Interviewer: The surface this nanobody covers is a patch of helices and strands on the CRM domain of mitochondrial CRS2-associated factor 2 from Arabidopsis thaliana.

The target sequence is: ETLTEDEVTELIERYRHSDCTRQINLGKGGVTHNMIDDIHNHWKKAEAVRIKCLGVPTLDMDNICFHLEEKSGGKIVYRNINILVLYRGRNYDPKSRPI

The starting binder is: QVQLVESGGGLVQAGGSLRLSCAASGRTSSINAMGWYRQAPGKQRELVAAISSEGITFYGDFVKGRFTISRGNAKNTVYLQMNSLSVEDTAVYYCAASGSLLALLAQDYKSGDMYWGQGTQVTVSS

Predicted starting complex, target first:
């Protein structure tokens, strides 16, 4: 299910700021198995997680976004510079986690 | 099949104002959000402002009320009024368009739904 325009702006505003406590740092190791575990742990308690990518501007952000979505099953709903917001989906079930 | 043409860039003194314009042409019926990104040398492209066909607006944090995005009467034109400019606003400003506000704000890399202009230079002198 897609988010409405009001829902997407509300969600992004909740997570995009630097004082957001639901943040995972993505380092030079890229999208690791441990990072995917951390994402799902955050998603147990919240609809989204803020991802701060370290190493910008040399980081391939398109590649990072692709792997985050493919490996987590989530949806990137905001991308600005090194900040991403990754949404779990309306029907997210921790017990039915893809891989 | 969508072309975006920016205008209004140039040289301006710090504290001054500029108004950027962007016109979309081609197969524009699928465009439901337009906006502006900017990129300074050696930096990543960053969101300035976005507006949907329904009038929902979204601004980058650095804007702090200084810029206003609006739509033209023809729906295929977007404007960016830039006030209180500083040297840190110096960049190439790119018009962007997409089929949805979500795709625009996510810079949807997987689809052909994201269109970019060639950019217009804004230079703010001290």
């Amino acid at each position: 299910e897609t988010l409405t325009e009001d829902e997407v702006t509300e969600l992004i505003e909740r997570y995009r700021h630097s004082d957001c406590t639901r943040q995972i740092n993505l380092g030079k190791g890229g999208v690791t198995h441990n990072m995917i575990d951390d994402i799902h742990n955050h998603w147990k308690k919240a609809e989204a997680v803020r991802i701060k990518c370290l190493g910008v501007p040399t980081l391939d952000m398109d590649n990072i976004c692709f792997h985050l979505e493919e490996k987590s099953g989530g949806k990137i709903v905001y991308r600005n510079i090194n900040i991403l917001v990754l949404y779990r989906g309306r029907n997210y079930d921790p017990k039915s986690r893809p891989i | 099949q969508v072309q975006l043409v920016e205008s209004g860039g140039g040289l301006v003194q710090a504290g001054g104002s500029l108004r950027l314009s962007c016109a979309a042409s081609g197969r524009t019926s699928s465009i439901n959000a337009m906006g502006w990104y900017r990129q300074a040398p050696g930096k990543q492209r960053e969101l300035v402002a976005a507006i949907s066909s329904e009038g929902i607006t979204f601004y980058g944090d650095f804007v702090k009320g200084r810029f206003t995005i609006s739509r033209g009467n023809a729906k295929n034109t977007v404007y960016l009024q830039m006030n209180s400019l500083s040297v840190e606003d110096t960049a190439v400003y790119y018009c962007a368009a997409s089929g949805s506000l979500l795709a625009l704000l996510a810079q949807d890399y997987k689809s052909g739904d994201m269109y970019w202009g060639q950019g217009t230079q804004v230079t703010v002198s001290s």

How do they meet?

Designer: The binder's CDR2 loop lies along the target's first helix, CDR3 reaches across the strands to another helix, and framework residues add contacts. Numbering is sequential along each chain, with no antibody scheme. No binder here has been made or assayed; structures and outcomes alike are computed.

Interviewer: Should mutating the binder's leucine 101 to histidine and tyrosine 109 to glutamate enhance or reduce affinity?

Designer: The pair is expected to reduce it. His101 rests against target Glu5 as leucine does, while Glu109 gives up tyrosine's contact with target Asp62. Either mutation could be responsible, and the starting design stays.

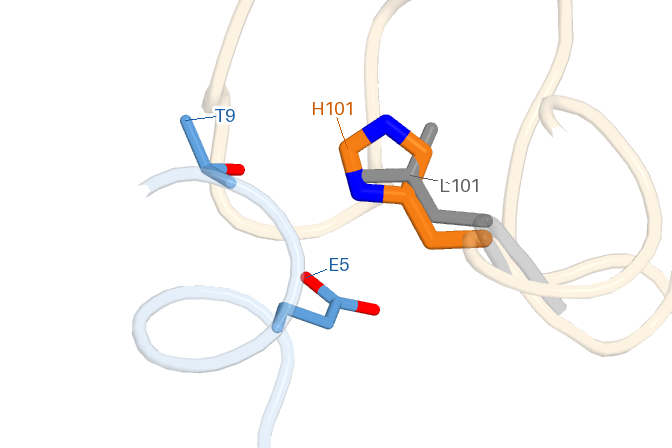
Leucine 101 to histidine near target Glu5 and Thr9, with the old side chain gray, the new one orange and target residues blue. These views use one predicted model apiece and draw its polar contacts as dashes; the text follows the consensus of the predictions, so the two can differ.

Interviewer: Does lysine 110 to histidine bring stronger binding than the start?

Designer: No, predicted binding weakens. Histidine touches target Phe66 and hydrogen-bonds to target Glu69, but that apparently cannot replace lysine's salt bridge to the same glutamate.

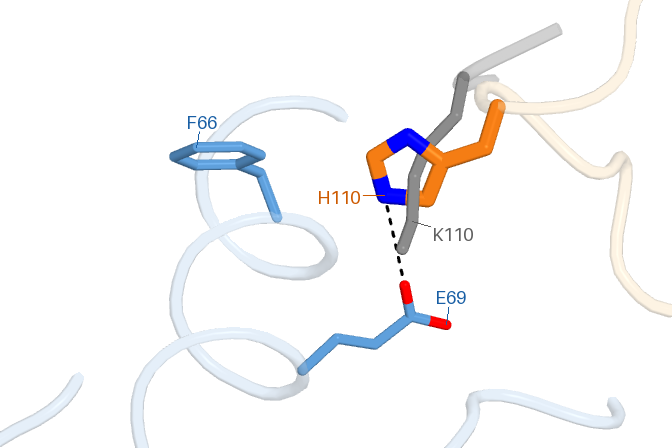
Lysine 110 to histidine, with target Phe66 and Glu69.

Interviewer: Up, down or flat: how do isoleucine 56 to lysine and tyrosine 109 to glutamate affect binding?

Designer: Up, by prediction, making this the best design so far. In CDR2, Ile56 only grazes the first helix, whereas lysine lies against target Glu5 and forms a salt bridge with target Asp6. Glu109 has no stable partner. Matching the helix's negative charge plausibly helps, though neither mutation is isolated. Both carry forward.

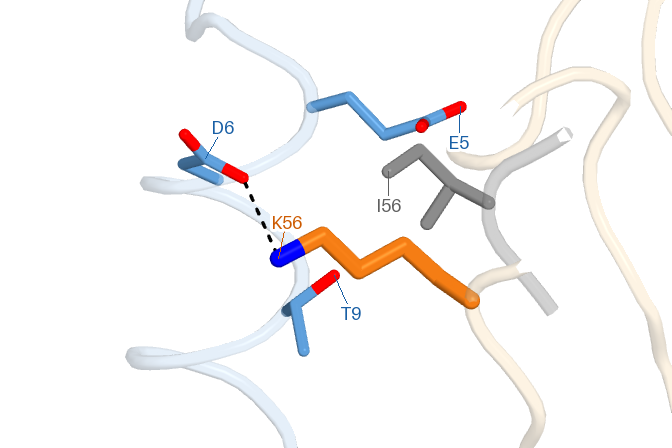
Isoleucine 56 to lysine, with target Glu5, Asp6 and Thr9.

Interviewer: Does leucine 101 to histidine alone make that binder stickier?

Designer: No, it is modelled as less sticky. Leucine only brushes target Glu5 and Thr9 here, while histidine settles against target Glu5 and Val8. Those closer contacts don't explain the decline.

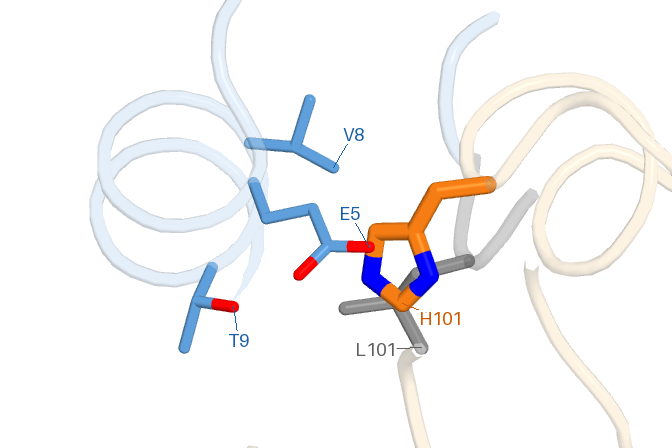
Leucine 101 to histidine, with target Glu5, Val8 and Thr9.

Interviewer: Is glutamate 54 to lysine expected to enhance affinity or reduce it?

Designer: It is expected to enhance it slightly, and it carries forward. A CDR2 acid beside target Glu5 becomes a base paired with target Asp6, probably easing repulsion. Binder Lys56 loses its own bridge to that aspartate, which may limit the gain.

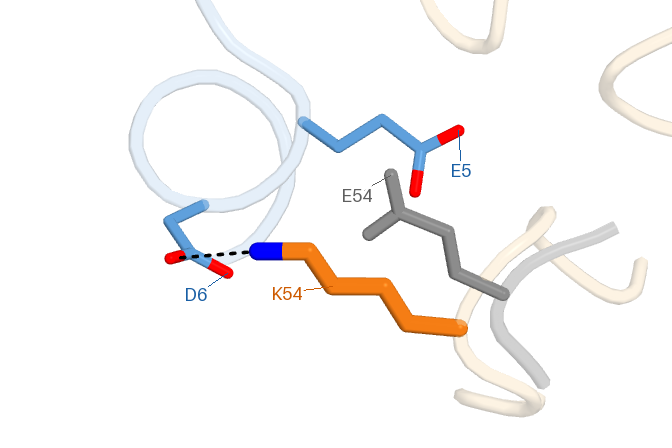
Glutamate 54 to lysine, with target Glu5 and Asp6.

Interviewer: Does aspartate 108 to asparagine strengthen binding over the best design so far?

Designer: No, computed binding weakens. This CDR3 aspartate forms a salt bridge with target Lys75, while asparagine, similar in size but neutral, finds no lasting contact. The charge seems useful, although some CDR2 bonds also disappear.

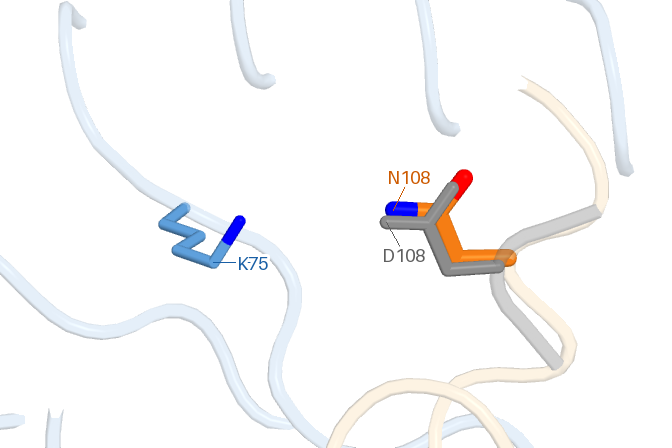
Aspartate 108 to asparagine, with target Lys75.

Interviewer: Up, down or flat for leucine 102 to valine with glutamine 107 to aspartate?

Designer: Far down, in the prediction. Val102 keeps leucine's contact with target Val77 and adds target Val8. Asp107, however, loses glutamine's hydrogen bond to the backbone of target Arg79. A shorter side chain that cannot donate hydrogen bonds may suit that strand poorly, but the mutations' effects cannot be separated.

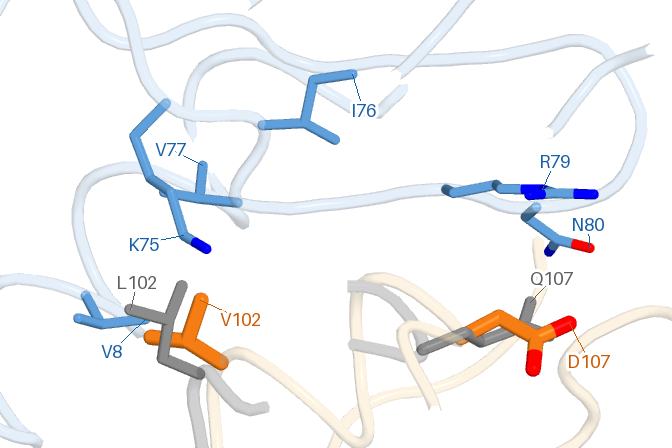
Leucine 102 to valine and glutamine 107 to aspartate, with target residues including Val8, Val77 and Arg79.

Interviewer: Is the binder stickier with leucine 101 to asparagine and alanine 106 to methionine?

Designer: No, it is predicted to be far less sticky. Position 101 trades contact with target Val8 for a backbone hydrogen bond to target Glu5. Position 106 leaves target Ile76 and Val77 for Tyr78. The whole binder shifts, losing framework contacts with target Asn80 and Ile81. Methionine may be too bulky, or asparagine too polar.

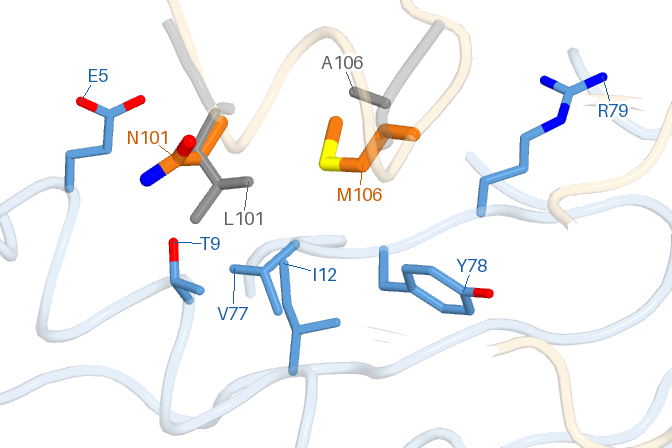
Leucine 101 to asparagine and alanine 106 to methionine near target Glu5, Val77 and Tyr78, with the old binder overlaid on the new pose.

Interviewer: Should serine 53 to histidine with lysine 54 to threonine enhance or reduce affinity?

Designer: Neither is expected, so they are not kept. Like Ser53, both new residues hydrogen-bond to target Glu5. Binder Lys56 takes over the salt bridge to target Asp6, perhaps compensating for the missing lysine.

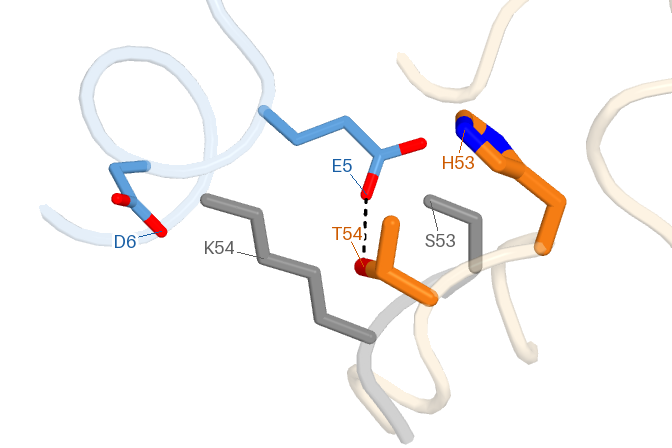
Serine 53 to histidine and lysine 54 to threonine, with target Glu5 and Asp6.

Interviewer: Does aspartate 108 to isoleucine give stronger binding?

Designer: No, modelled binding weakens. The bridge to target Lys75 goes, and isoleucine scarcely reaches target Ile76, apparently offering little in exchange.

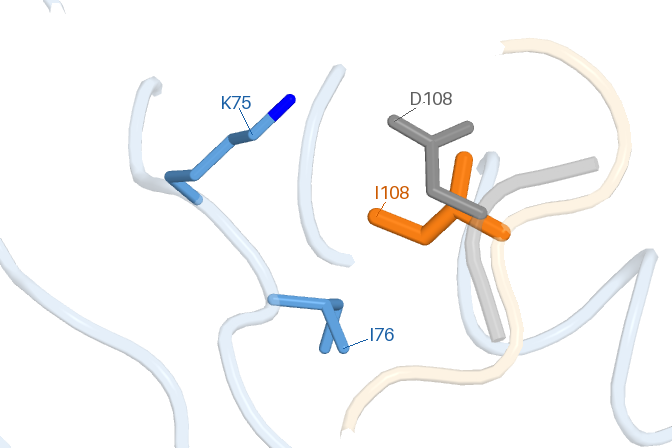
Aspartate 108 to isoleucine, with target Lys75 and Ile76.

Interviewer: Does binding go up, go down or stay flat with glutamine 107 to histidine and aspartate 108 to tyrosine?

Designer: Flat, as computed, and neither carries forward. His107 still hydrogen-bonds with target Arg79. Tyr108 loses the salt bridge but lies against target Cys65, Phe66, Glu69 and Ile76, hydrogen-bonding to that glutamate and the phenylalanine's backbone. These contacts may offset the lost charge.

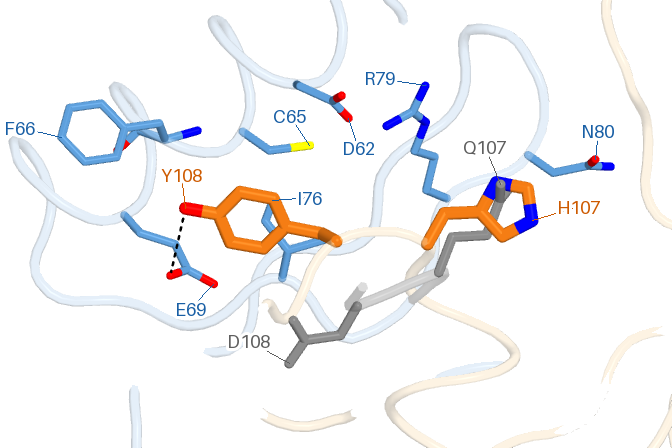
Glutamine 107 to histidine and aspartate 108 to tyrosine, with target residues including Phe66, Glu69 and Arg79.

Interviewer: Do phenylalanine 58 to tyrosine and tyrosine 59 to aspartate make it stickier?

Designer: No, about equally sticky by prediction, so the best design so far stands. Tyr58 adds a hydrogen bond to target Thr9 and touches target Ile12 instead of Glu13. Position 59 bonds to target Arg16 through its backbone either way, which may explain its tolerance.

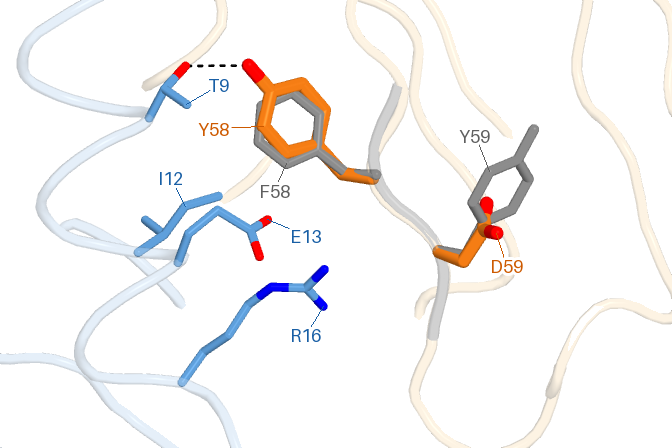
Phenylalanine 58 to tyrosine and tyrosine 59 to aspartate, with target Thr9, Ile12, Glu13 and Arg16.

Interviewer: Is glutamate 109 to proline likely to enhance or reduce affinity?

Designer: A reduction is expected. Proline touches target Asp62, where glutamate has no stable contact, but binder Ser53 and Lys54 lose their bonds to the first helix. Proline's rigid backbone may strain CDR3; the local contact doesn't explain the result.

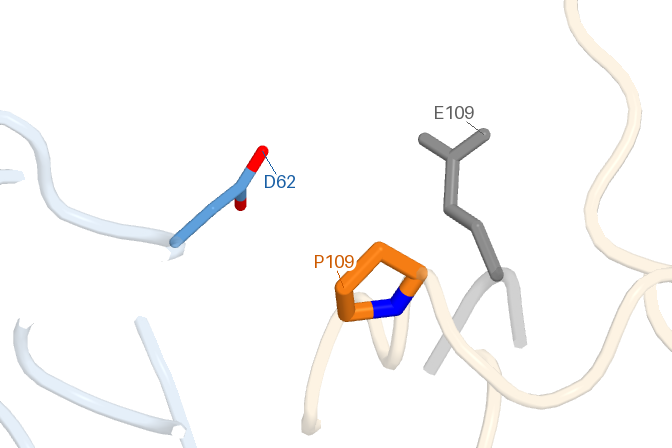
Glutamate 109 to proline, with target Asp62.

Interviewer: Do phenylalanine 58 to leucine and lysine 110 to arginine bring stronger binding?

Designer: Yes, stronger binding is predicted, and this becomes the best design so far. Position 58 moves from target Thr9 and Glu13 to Ile12 and Arg16. Lys110 only skims target Phe66 by now, whereas arginine forms a salt bridge with target Glu69. Binder Lys56 reclaims target Asp6 from binder Lys54, and binder Asp61 bridges to target Arg16. Leucine's nonpolar fit and arginine's reach may both contribute.

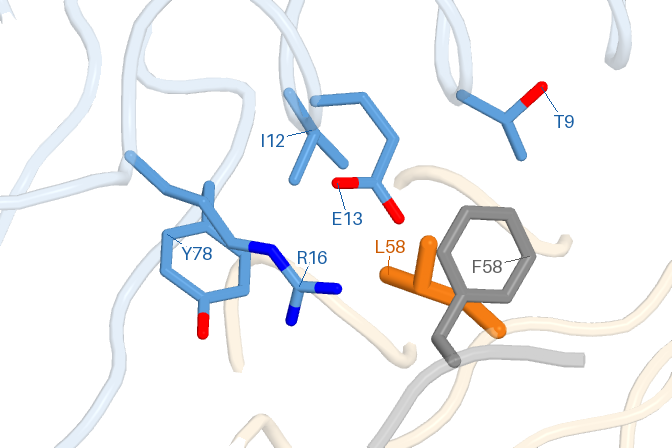
Phenylalanine 58 to leucine, with target Thr9, Ile12, Glu13, Arg16 and Tyr78.

Interviewer: Up, down or flat for serine 52 to lysine with lysine 56 to histidine?

Designer: Predicted binding goes down. Lys52 touches target Glu5 but swaps serine's hydrogen bond there for one to target Thr9. His56 loses lysine's hold on the helix, including the bridge to target Asp6. This suggests that a positive charge needs precise placement.

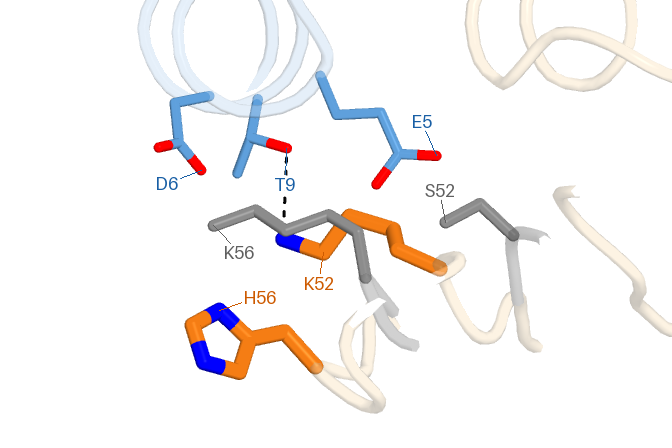
Serine 52 to lysine and lysine 56 to histidine, with target Glu5, Asp6 and Thr9.

Interviewer: Is it stickier with leucine 58 to phenylalanine and leucine 102 to arginine?

Designer: No, it is modelled as about equally sticky, and neither is kept. Phe58 leaves target Ile12 and Arg16 for Thr9. Arg102 loses target Leu3, retains target Val8 and Val77, and hydrogen-bonds to the backbone of target Ile76, but sits near the like charge of target Lys75. Gains and losses may cancel.

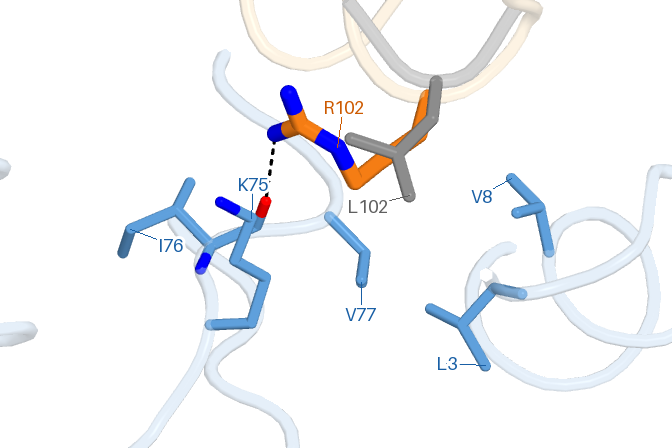
Leucine 102 to arginine, with target Leu3, Val8, Lys75, Ile76 and Val77.

Interviewer: Which design is best overall?

Designer: The one combining glutamate 54 to lysine, isoleucine 56 to lysine, phenylalanine 58 to leucine, tyrosine 109 to glutamate and lysine 110 to arginine. It is predicted to bind far better than the start, with a confidently modelled interface.

Its sequence is: QVQLVESGGGLVQAGGSLRLSCAASGRTSSINAMGWYRQAPGKQRELVAAISSKGKTLYGDFVKGRFTISRGNAKNTVYLQMNSLSVEDTAVYYCAASGSLLALLAQDERSGDMYWGQGTQVTVSS

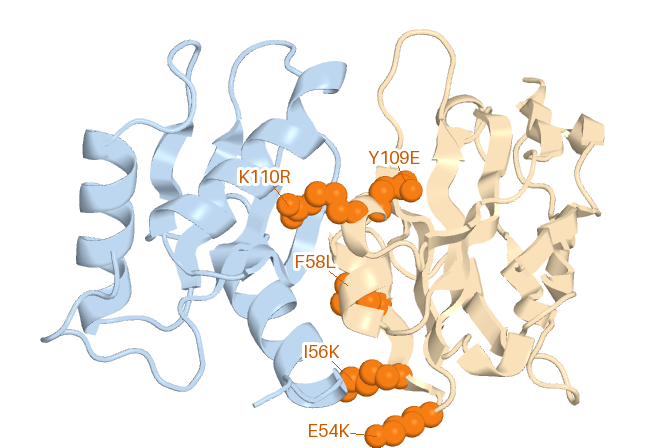
The final complex, with the target pale blue, the binder pale orange and side chains that differ from the start as orange spheres.

Interviewer: What does this target want from a binder?

Designer: The predictions favor well-placed opposite charges: binder Lys56 at target Asp6, binder Arg110 at target Glu69, and binder Asp61 and Asp108 at target Arg16 and Lys75, respectively. Between them, the binder's nonpolar Leu58, Leu102, Leu105 and small Ala106 cover target Val8, Ile12, Ile76 and Val77. Hydrogen bonds tie binder Leu105 and Gln107 to the backbone of target Arg79, and binder Ser52 to target Glu5. Several of these roles rest on modelled contacts or paired mutations only.

In the binder, the predictions disfavor histidine at 101 or 110, proline at 109, removing the charge at 108 without replacement contacts and, mildly, glutamate at 54 beside the acidic helix. They weigh most heavily against two CDR3 combinations: shortened side chains at 102 and 107, and a polar 101 with a bulky 106.